# Mutating a nanobody against ribosomal RNA large subunit methyltransferase H

The target, bacterial ribosomal RNA large subunit methyltransferase H: MKLTLLQIGKTKDKWLLEGISEYRKRISAFAKFDIIELPDESIKHSGNAESVKAKEASTILKYIKPEDYVILLDEQGEQKNSLEFADFLISLSERKNVVFITGGVFGVDKSIRQRANSILSLSKFTFTHRLVRLILCEQIYRALTIINNRNYHK

The starting nanobody, numbered sequentially along its chain: QVQLQESGGGLVQAGGSLRLSCAASGNSFSLKALGWYRQAPGKEREFVAGISAIGRTKYADSVKGRFTISRDNAKNTVYLQMNSLKPEDTAVYYCAVDRGGTKWTVGNVDYWGQGTQVTVSS

This is the structural model for those sequences.
Amino acid sequence: MKLTLLQIGKTKDKWLLEGISEYRKRISAFAKFDIIELPDESIKHSGNAESVKAKEASTILKYIKPEDYVILLDEQGEQKNSLEFADFLISLSERKNVVFITGGVFGVDKSIRQRANSILSLSKFTFTHRLVRLILCEQIYRALTIINNRNYHK
Amino acid sequence: QVQLQESGGGLVQAGGSLRLSCAASGNSFSLKALGWYRQAPGKEREFVAGISAIGRTKYADSVKGRFTISRDNAKNTVYLQMNSLKPEDTAVYYCAVDRGGTKWTVGNVDYWGQGTQVTVSS
Repeated sequence: MKLTLLQIGKTKDKWLLEGISEYRKRISAFAKFDIIELPDESIKHSGNAESVKAKEASTILKYIKPEDYVILLDEQGEQKNSLEFADFLISLSERKNVVFITGGVFGVDKSIRQRANSILSLSKFTFTHRLVRLILCEQIYRALTIINNRNYHK
Repeated sequence: QVQLQESGGGLVQAGGSLRLSCAASGNSFSLKALGWYRQAPGKEREFVAGISAIGRTKYADSVKGRFTISRDNAKNTVYLQMNSLKPEDTAVYYCAVDRGGTKWTVGNVDYWGQGTQVTVSS
């Protein structure tokens, strides 16, 4: 199984980088996991949030291949508990590439929602876009431990 | 490609029990979600019970508390224990591989078994 996190912007906070690095290392025992940082768009150059989202979507869509299974992280998506998420990931085990997308500061353009094969919400709570990256990495690791019958989830 | 072989059907009196088995051929059984569906004469095929790859179960409301689904990954087999059988449980029972183990609909089934008849007499 190959998993990719496609994120808009860099994670610059040292404590987030350390946490993401830890879960990336743990995930590597079960799956190939790549994190791809795409350029974010400055509101100063684009003028408004919708223009920022549109340019970021253009960049995302150029990176995504037609055969990729795309999971968009979005507050309006379907919520899953940890067991449901594990079943969801294992159902994708025969896919060549599973791509998680986290948007930029303003979220994502509708074209990304239209491309997504699934739209997932991590929580009814709102998190910063950079913190979502760490939470997602931990949740991916948790799901993989459930799939592989490891003593992490409980 | 997966082949599914049901067994254990038959005639039983109301209140009785049957245990259906479904042996699966092919690779990656432990990664598959499997379920039981049934079709009574003149009716559409309907979901009965499902078990996901990680062992989560779901039951149709009409069978909750009476039927139990289980799996044995070492034997590539899924089971349906049917207790307190009623005449309305009379149907052909089909083993199925479900695409994701989350929706449990006929449209999400990748492979069907041949079916086994269950007849519950009063």

All structures and effects on binding described here were computed by a model, not measured.

## CDR2 and CDR1

The first candidate carried I54N/R56H in the nanobody's CDR2. I54 had packed against the target's L83, D87 and I147, while R56 lay against L83 and formed a salt bridge with D87. Predicted affinity fell sharply. The model could no longer place the nanobody with confidence. Asparagine is a polar substitute for a hydrophobic contact, and histidine is shorter than arginine and mostly uncharged, so either mutation could have been responsible.

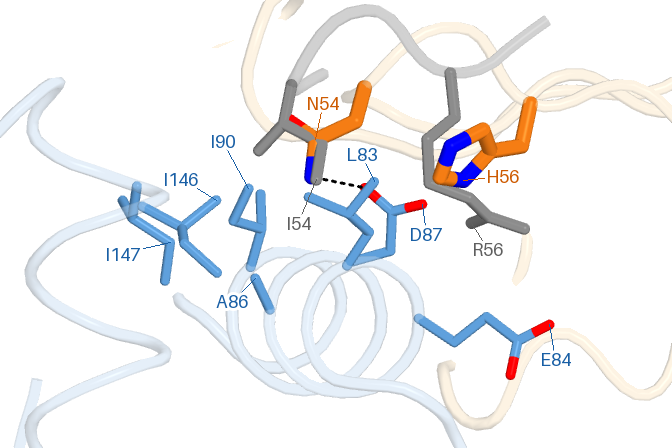
I54N/R56H near the target's L83, D87 and I147, with old side chains in gray, new ones in orange and target residues in blue. Here and below, any dashes link polar atoms that lie close in one sampled model; the text follows the consensus of the predictions, so the two can differ.

S28T/N108D changed one residue in CDR1 and one in CDR3, neither in steady contact with the target. Predicted binding was essentially unchanged. T28 only grazed the target's E94 and D108 found no lasting partner, which probably explains why they mattered so little. The starting sequence remained the parent.

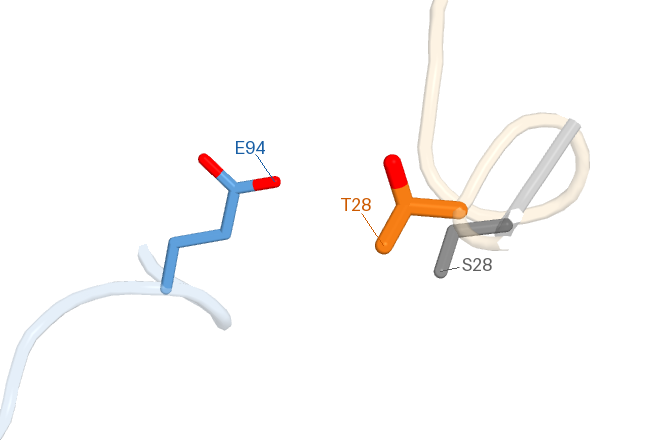
S28T shown with the target's E94.

Next came L31K/I54L. In CDR1, L31 had rested on the target's I90, and in CDR2, I54 had touched the target's L83, D87 and I147. Predicted affinity rose, and this candidate became the parent sequence.

K31 still packed on I90, as the long hydrocarbon stem of lysine allows. L54 now lay against the target's A86, D87, I90 and I146, and the nanobody backbone at both A53 and L54 gained hydrogen bonds to D87. Leucine branches farther from the backbone than isoleucine, which may have let the loop settle more closely, although the two mutations were not tested separately.

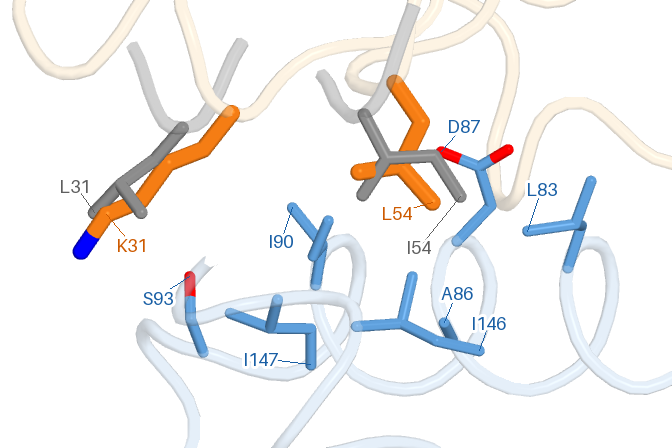
L31K/I54L with target residues including A86, D87, I90 and I146.

## Around the target's D87 and S91

R56E/G100D introduced two acidic side chains. In the parent, R56 packed against the target's L83 and E84 and paired with D87, while G100 in CDR3 just brushed D87, F88 and S91. Predicted binding was far weaker, and no reliable complex emerged. Glutamate at position 56 would replace a salt bridge with repulsion from the target's D87 and E84. That was a plausible cause, but this candidate could not separate it from the effect of G100D.

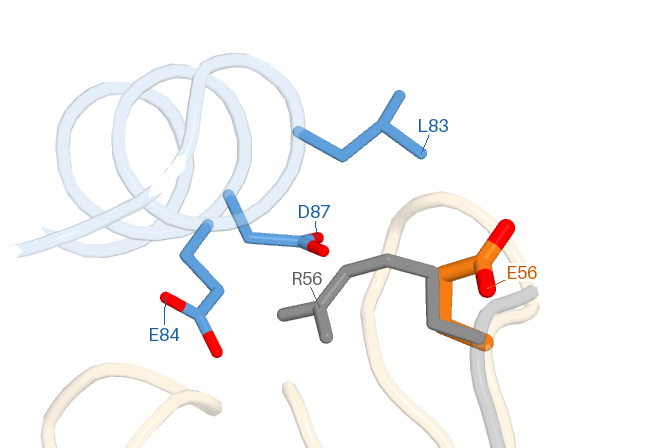
R56E beside the target's L83, E84 and D87.

In K32Y/R99K, both original residues had been marginal: K32 lightly touched the target's E94, and R99 its S91. The result was a fall in predicted affinity. Y32 remained only loosely in contact with E94, while K99 formed a salt bridge to it and the backbone of the nanobody's G101 gained a hydrogen bond to S91. However, the bond from the A53 backbone to the target's D87 disappeared. New contacts at the edge may have been poor compensation for one lost at the center.

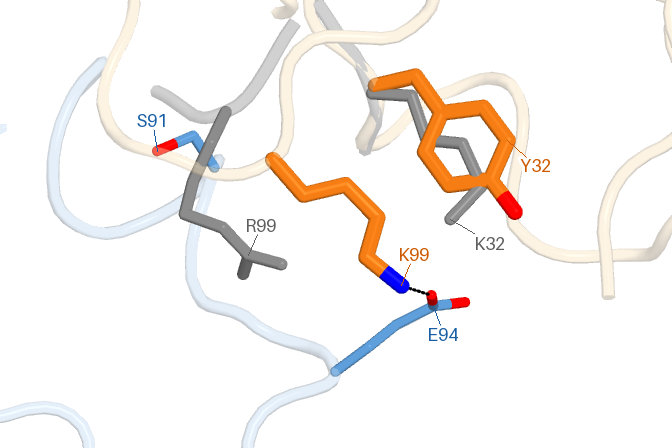
K32Y/R99K near the target's S91 and E94, with the old nanobody laid onto the new pose.

A53K replaced a small CDR2 residue that packed on the target's I90 and hydrogen-bonded to D87 through its backbone. This single mutation made predicted binding much weaker. The model found no convincing pose. Although lysine might seem a good partner for nearby D87, there was probably no room for a long side chain where the loop lay so close to the target's helix.

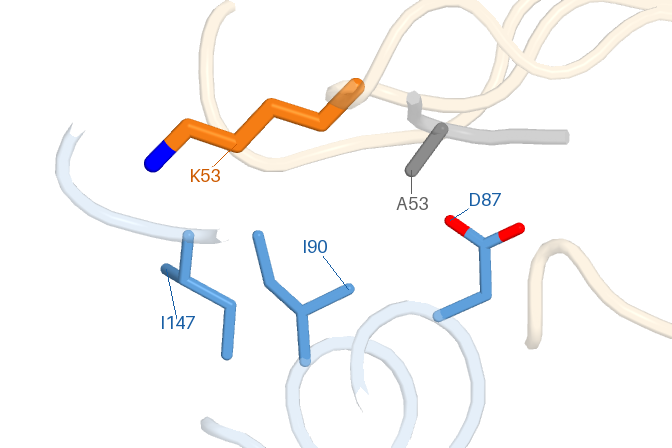
A53K with the target's D87, I90 and I147.

The candidate S52N/R99A altered S52, which packed against the target's D87 and hydrogen-bonded to it, and R99, which only skimmed the target's S91. Predicted affinity dropped steeply, leaving no dependable pose. Asparagine can also donate a hydrogen bond, but its larger side chain may not have fitted where the serine hydroxyl did. Removing the arginine could have contributed too, for example by changing the shape of CDR3.

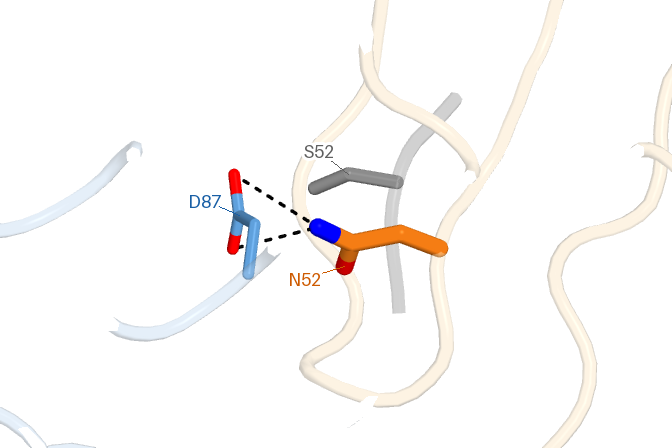
S52N next to the target's D87.

R56Y exchanged only the arginine that lay on the target's L83 and E84 and formed a salt bridge with D87. Predicted binding was far weaker than the parent's. No well-defined complex remained. Tyrosine offers a broad packing surface and a hydroxyl group but no positive charge, so the result suggested that this acidic part of the target needed the charge or flexible reach of arginine.

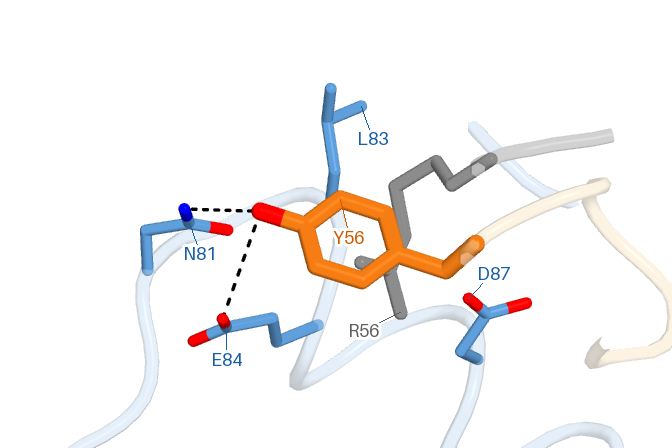
R56Y among the target's N81, L83, E84 and D87.

R56Y/G100R combined the same substitution with an arginine in CDR3, where G100 had lightly touched the target's D87, F88 and S91. Again, predicted affinity fell sharply and the placement was uncertain. Adding a positive charge on another loop did not make up for losing R56. Since R56Y had been so disruptive alone, little could be learned about G100R itself.

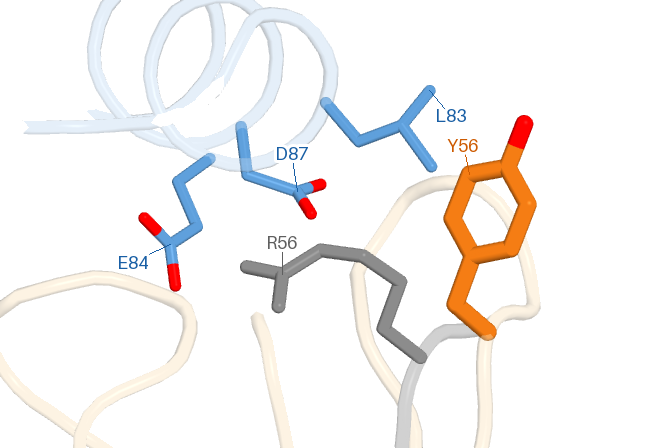
R56Y with the target's L83, E84 and D87.

## CDR3 and the target's F88

G100Q gave a side chain to the glycine that sat loosely by the target's D87, F88 and S91. Predicted affinity held about level, and the parent sequence was retained. Q100 packed against F88 and hydrogen-bonded to the target's K80. The position evidently had room, but the new contacts may only have offset the cost of immobilizing a flexible side chain.

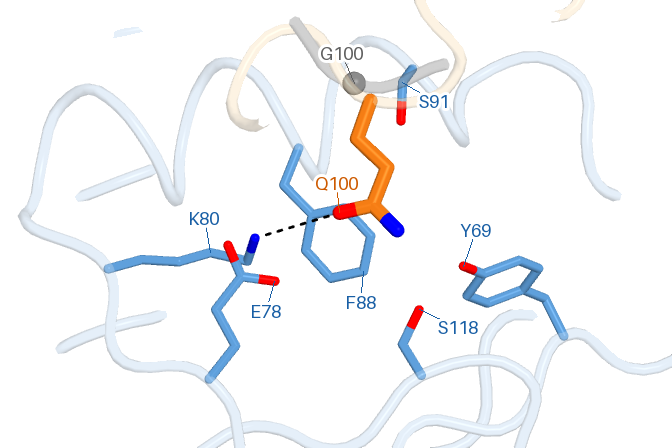
G100Q with target residues including K80, F88 and S91.

G100D/T102N changed the same glycine together with T102, which had made only faint contact with the target's E78, K80 and E84. Predicted binding was stronger, and both mutations were carried forward.

D100 packed on the target's F88, while N102 lay against E84 and hydrogen-bonded to its backbone. The nanobody's unchanged K103 also gained a salt bridge with the target's E78. Together, the mutations appeared to turn a loosely touching loop into a second anchor, though neither could be credited alone. That D100 was accommodated here also pointed to R56E as the likelier problem in R56E/G100D.

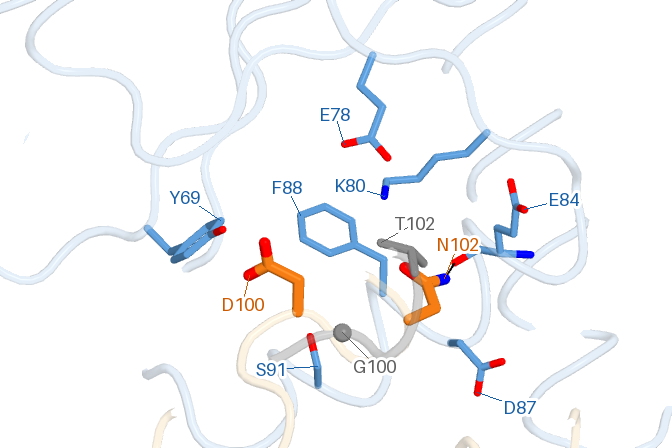
G100D/T102N with target residues including E78, K80, E84 and F88.

## The central helix and its rim

S52D/L54V returned to CDR2. S52 had hydrogen-bonded to the target's D87, and L54 had packed on A86, D87, I90 and I146 while bonding to D87 through its backbone. A large fall in predicted affinity followed, with no trustworthy pose. Aspartate would put a negative charge where D87 had accepted a hydrogen bond, and the shorter valine would cover less of the hydrophobic patch. Either or both could explain the loss.

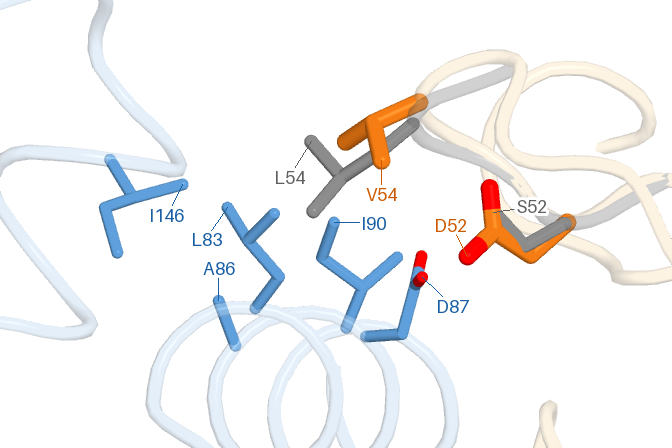
S52D/L54V laid onto the earlier design's pose, with the target's L83, A86, D87, I90 and I146.

K32L replaced a CDR1 lysine that had formed a salt bridge with the target's E94 in the starting design but by now scarcely reached it. Predicted affinity rose, making this candidate the new parent sequence. L32 had no steady contact with the target, so the contacts did not explain the gain. An indirect effect on loop shape was possible.

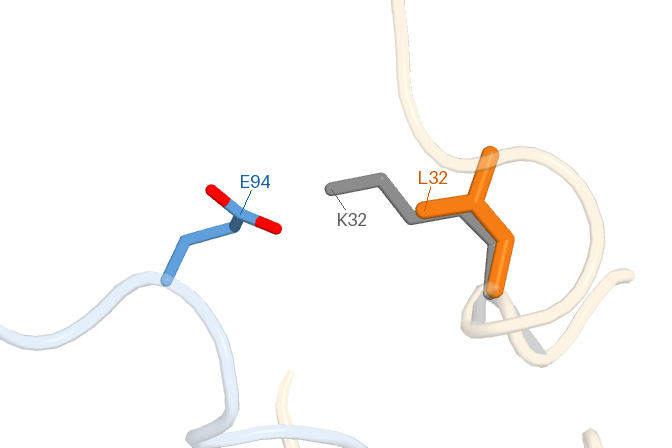
K32L shown with the target's E94.

In D100N/G101F, the original D100 had packed on the target's F88, and G101 had lightly touched D87 and S91. Predicted binding became far weaker, and the model did not settle on a pose. Asparagine is close to aspartate in size, whereas phenylalanine adds a large ring and restricts a backbone that glycine leaves flexible. G101F was therefore the more likely cause, although loss of the charge at position 100 could not be excluded.

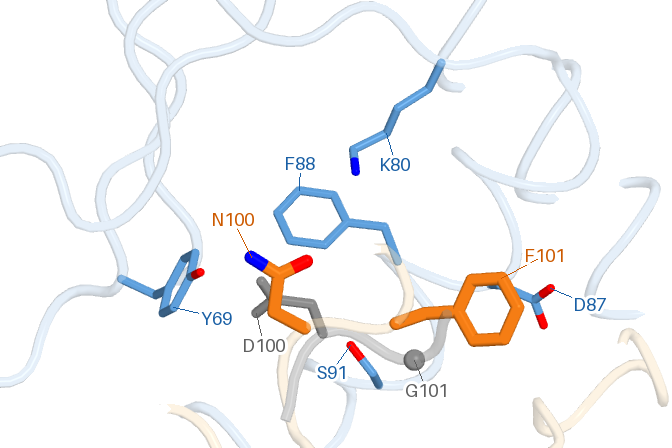
D100N/G101F with target residues including D87, F88 and S91.

D100L put a hydrophobic side chain in place of the aspartate resting on the target's F88. Predicted affinity fell. L100 still packed on F88 and added a backbone hydrogen bond to the target's S91, while the nanobody's S52 lost its packing against D87. These changes gave no clear explanation. The site may be exposed enough to favor a polar residue despite its aromatic neighbor.

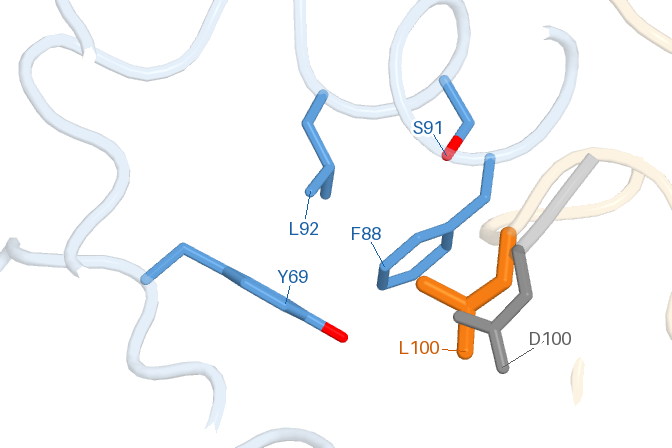
D100L among the target's Y69, F88, S91 and L92.

K31H/L54F placed rings at two packing positions. K31 had lain against the target's I90 and S93, and L54 against A86, D87, I90 and I146. Predicted binding was much weaker.

Locally, the contacts looked reasonable: H31 hydrogen-bonded to S93, and F54 kept leucine's partners while also reaching the target's R150. But the whole nanobody shifted. Its S52, A53 and R56 lost their packing on D87, I90 and L83, respectively. Its D100 gained a hydrogen bond to the target's Y69, but R99 came up against the like-charged R95 of the target. One or both rings probably pushed CDR2 out of its close fit.

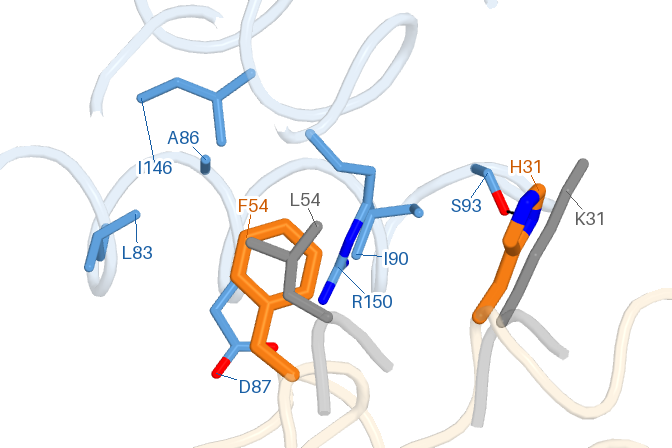
K31H/L54F with target residues including D87, I90, S93, I146 and R150.

D98E lengthened an acidic CDR3 residue that had no steady contact with the target. Predicted affinity rose, and the mutation was kept. E98 made no lasting contact either, and the only other change was that the nanobody's S52 no longer packed against the target's D87. Nothing in the contacts accounted for the improvement.

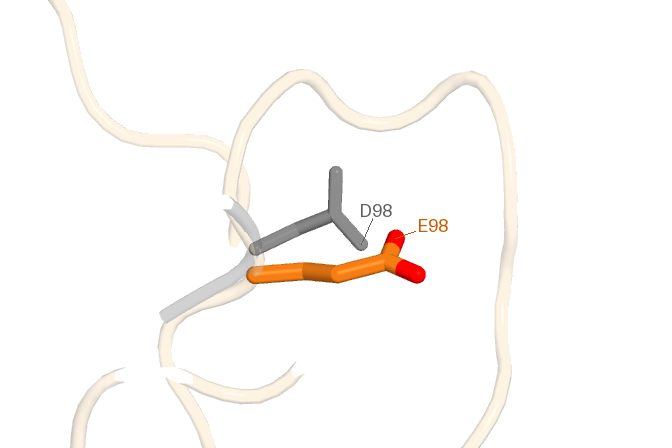
D98E, with no target residue close enough to be drawn.

## The complete interface

The best design carried L31K/K32L/I54L/D98E/G100D/T102N. Its predicted binding was far stronger than that of the starting nanobody, and its interface was modelled with confidence.

Its sequence: QVQLQESGGGLVQAGGSLRLSCAASGNSFSKLALGWYRQAPGKEREFVAGISALGRTKYADSVKGRFTISRDNAKNTVYLQMNSLKPEDTAVYYCAVERDGNKWTVGNVDYWGQGTQVTVSS

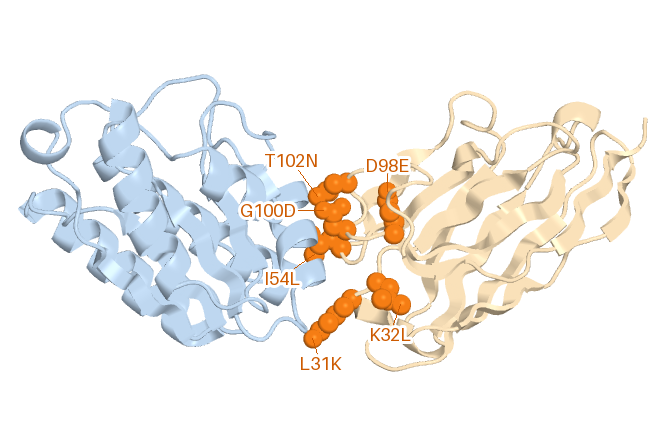
The whole final complex, with the target in pale blue, the nanobody in pale orange and side chains that differ from the start as orange spheres.

The predictions favored a binder built around the target's D87. In the best design, that residue accepted hydrogen bonds from S52 and the backbones of A53 and L54, and formed a salt bridge with R56. The preferred CDR2 had a small hydrogen-bond donor at 52, a small residue at 53, leucine at 54 to cover the target's A86, I90 and I146, and arginine at 56. In CDR1, K31 supplied both packing on the target's I90 and S93 and a salt bridge with E94.

In CDR3, the predictions favored compact polar residues, D100 against the target's F88 and N102 against its E84, with glycine retained between them and K103 paired with the target's E78. Leucine at 32 and glutamate at 98 were also preferred, without steady contacts of their own.

The clearest things to avoid, by these predictions, were a long side chain at nanobody position 53, loss of the arginine at 56 and leucine at 100. Paired mutations also cast doubt on acidic residues facing the target's D87 and on bulky rings at nanobody positions 54 and 101. Extra contacts at the rim brought no predicted benefit when they came at the expense of the fit between CDR2 and the target's helix.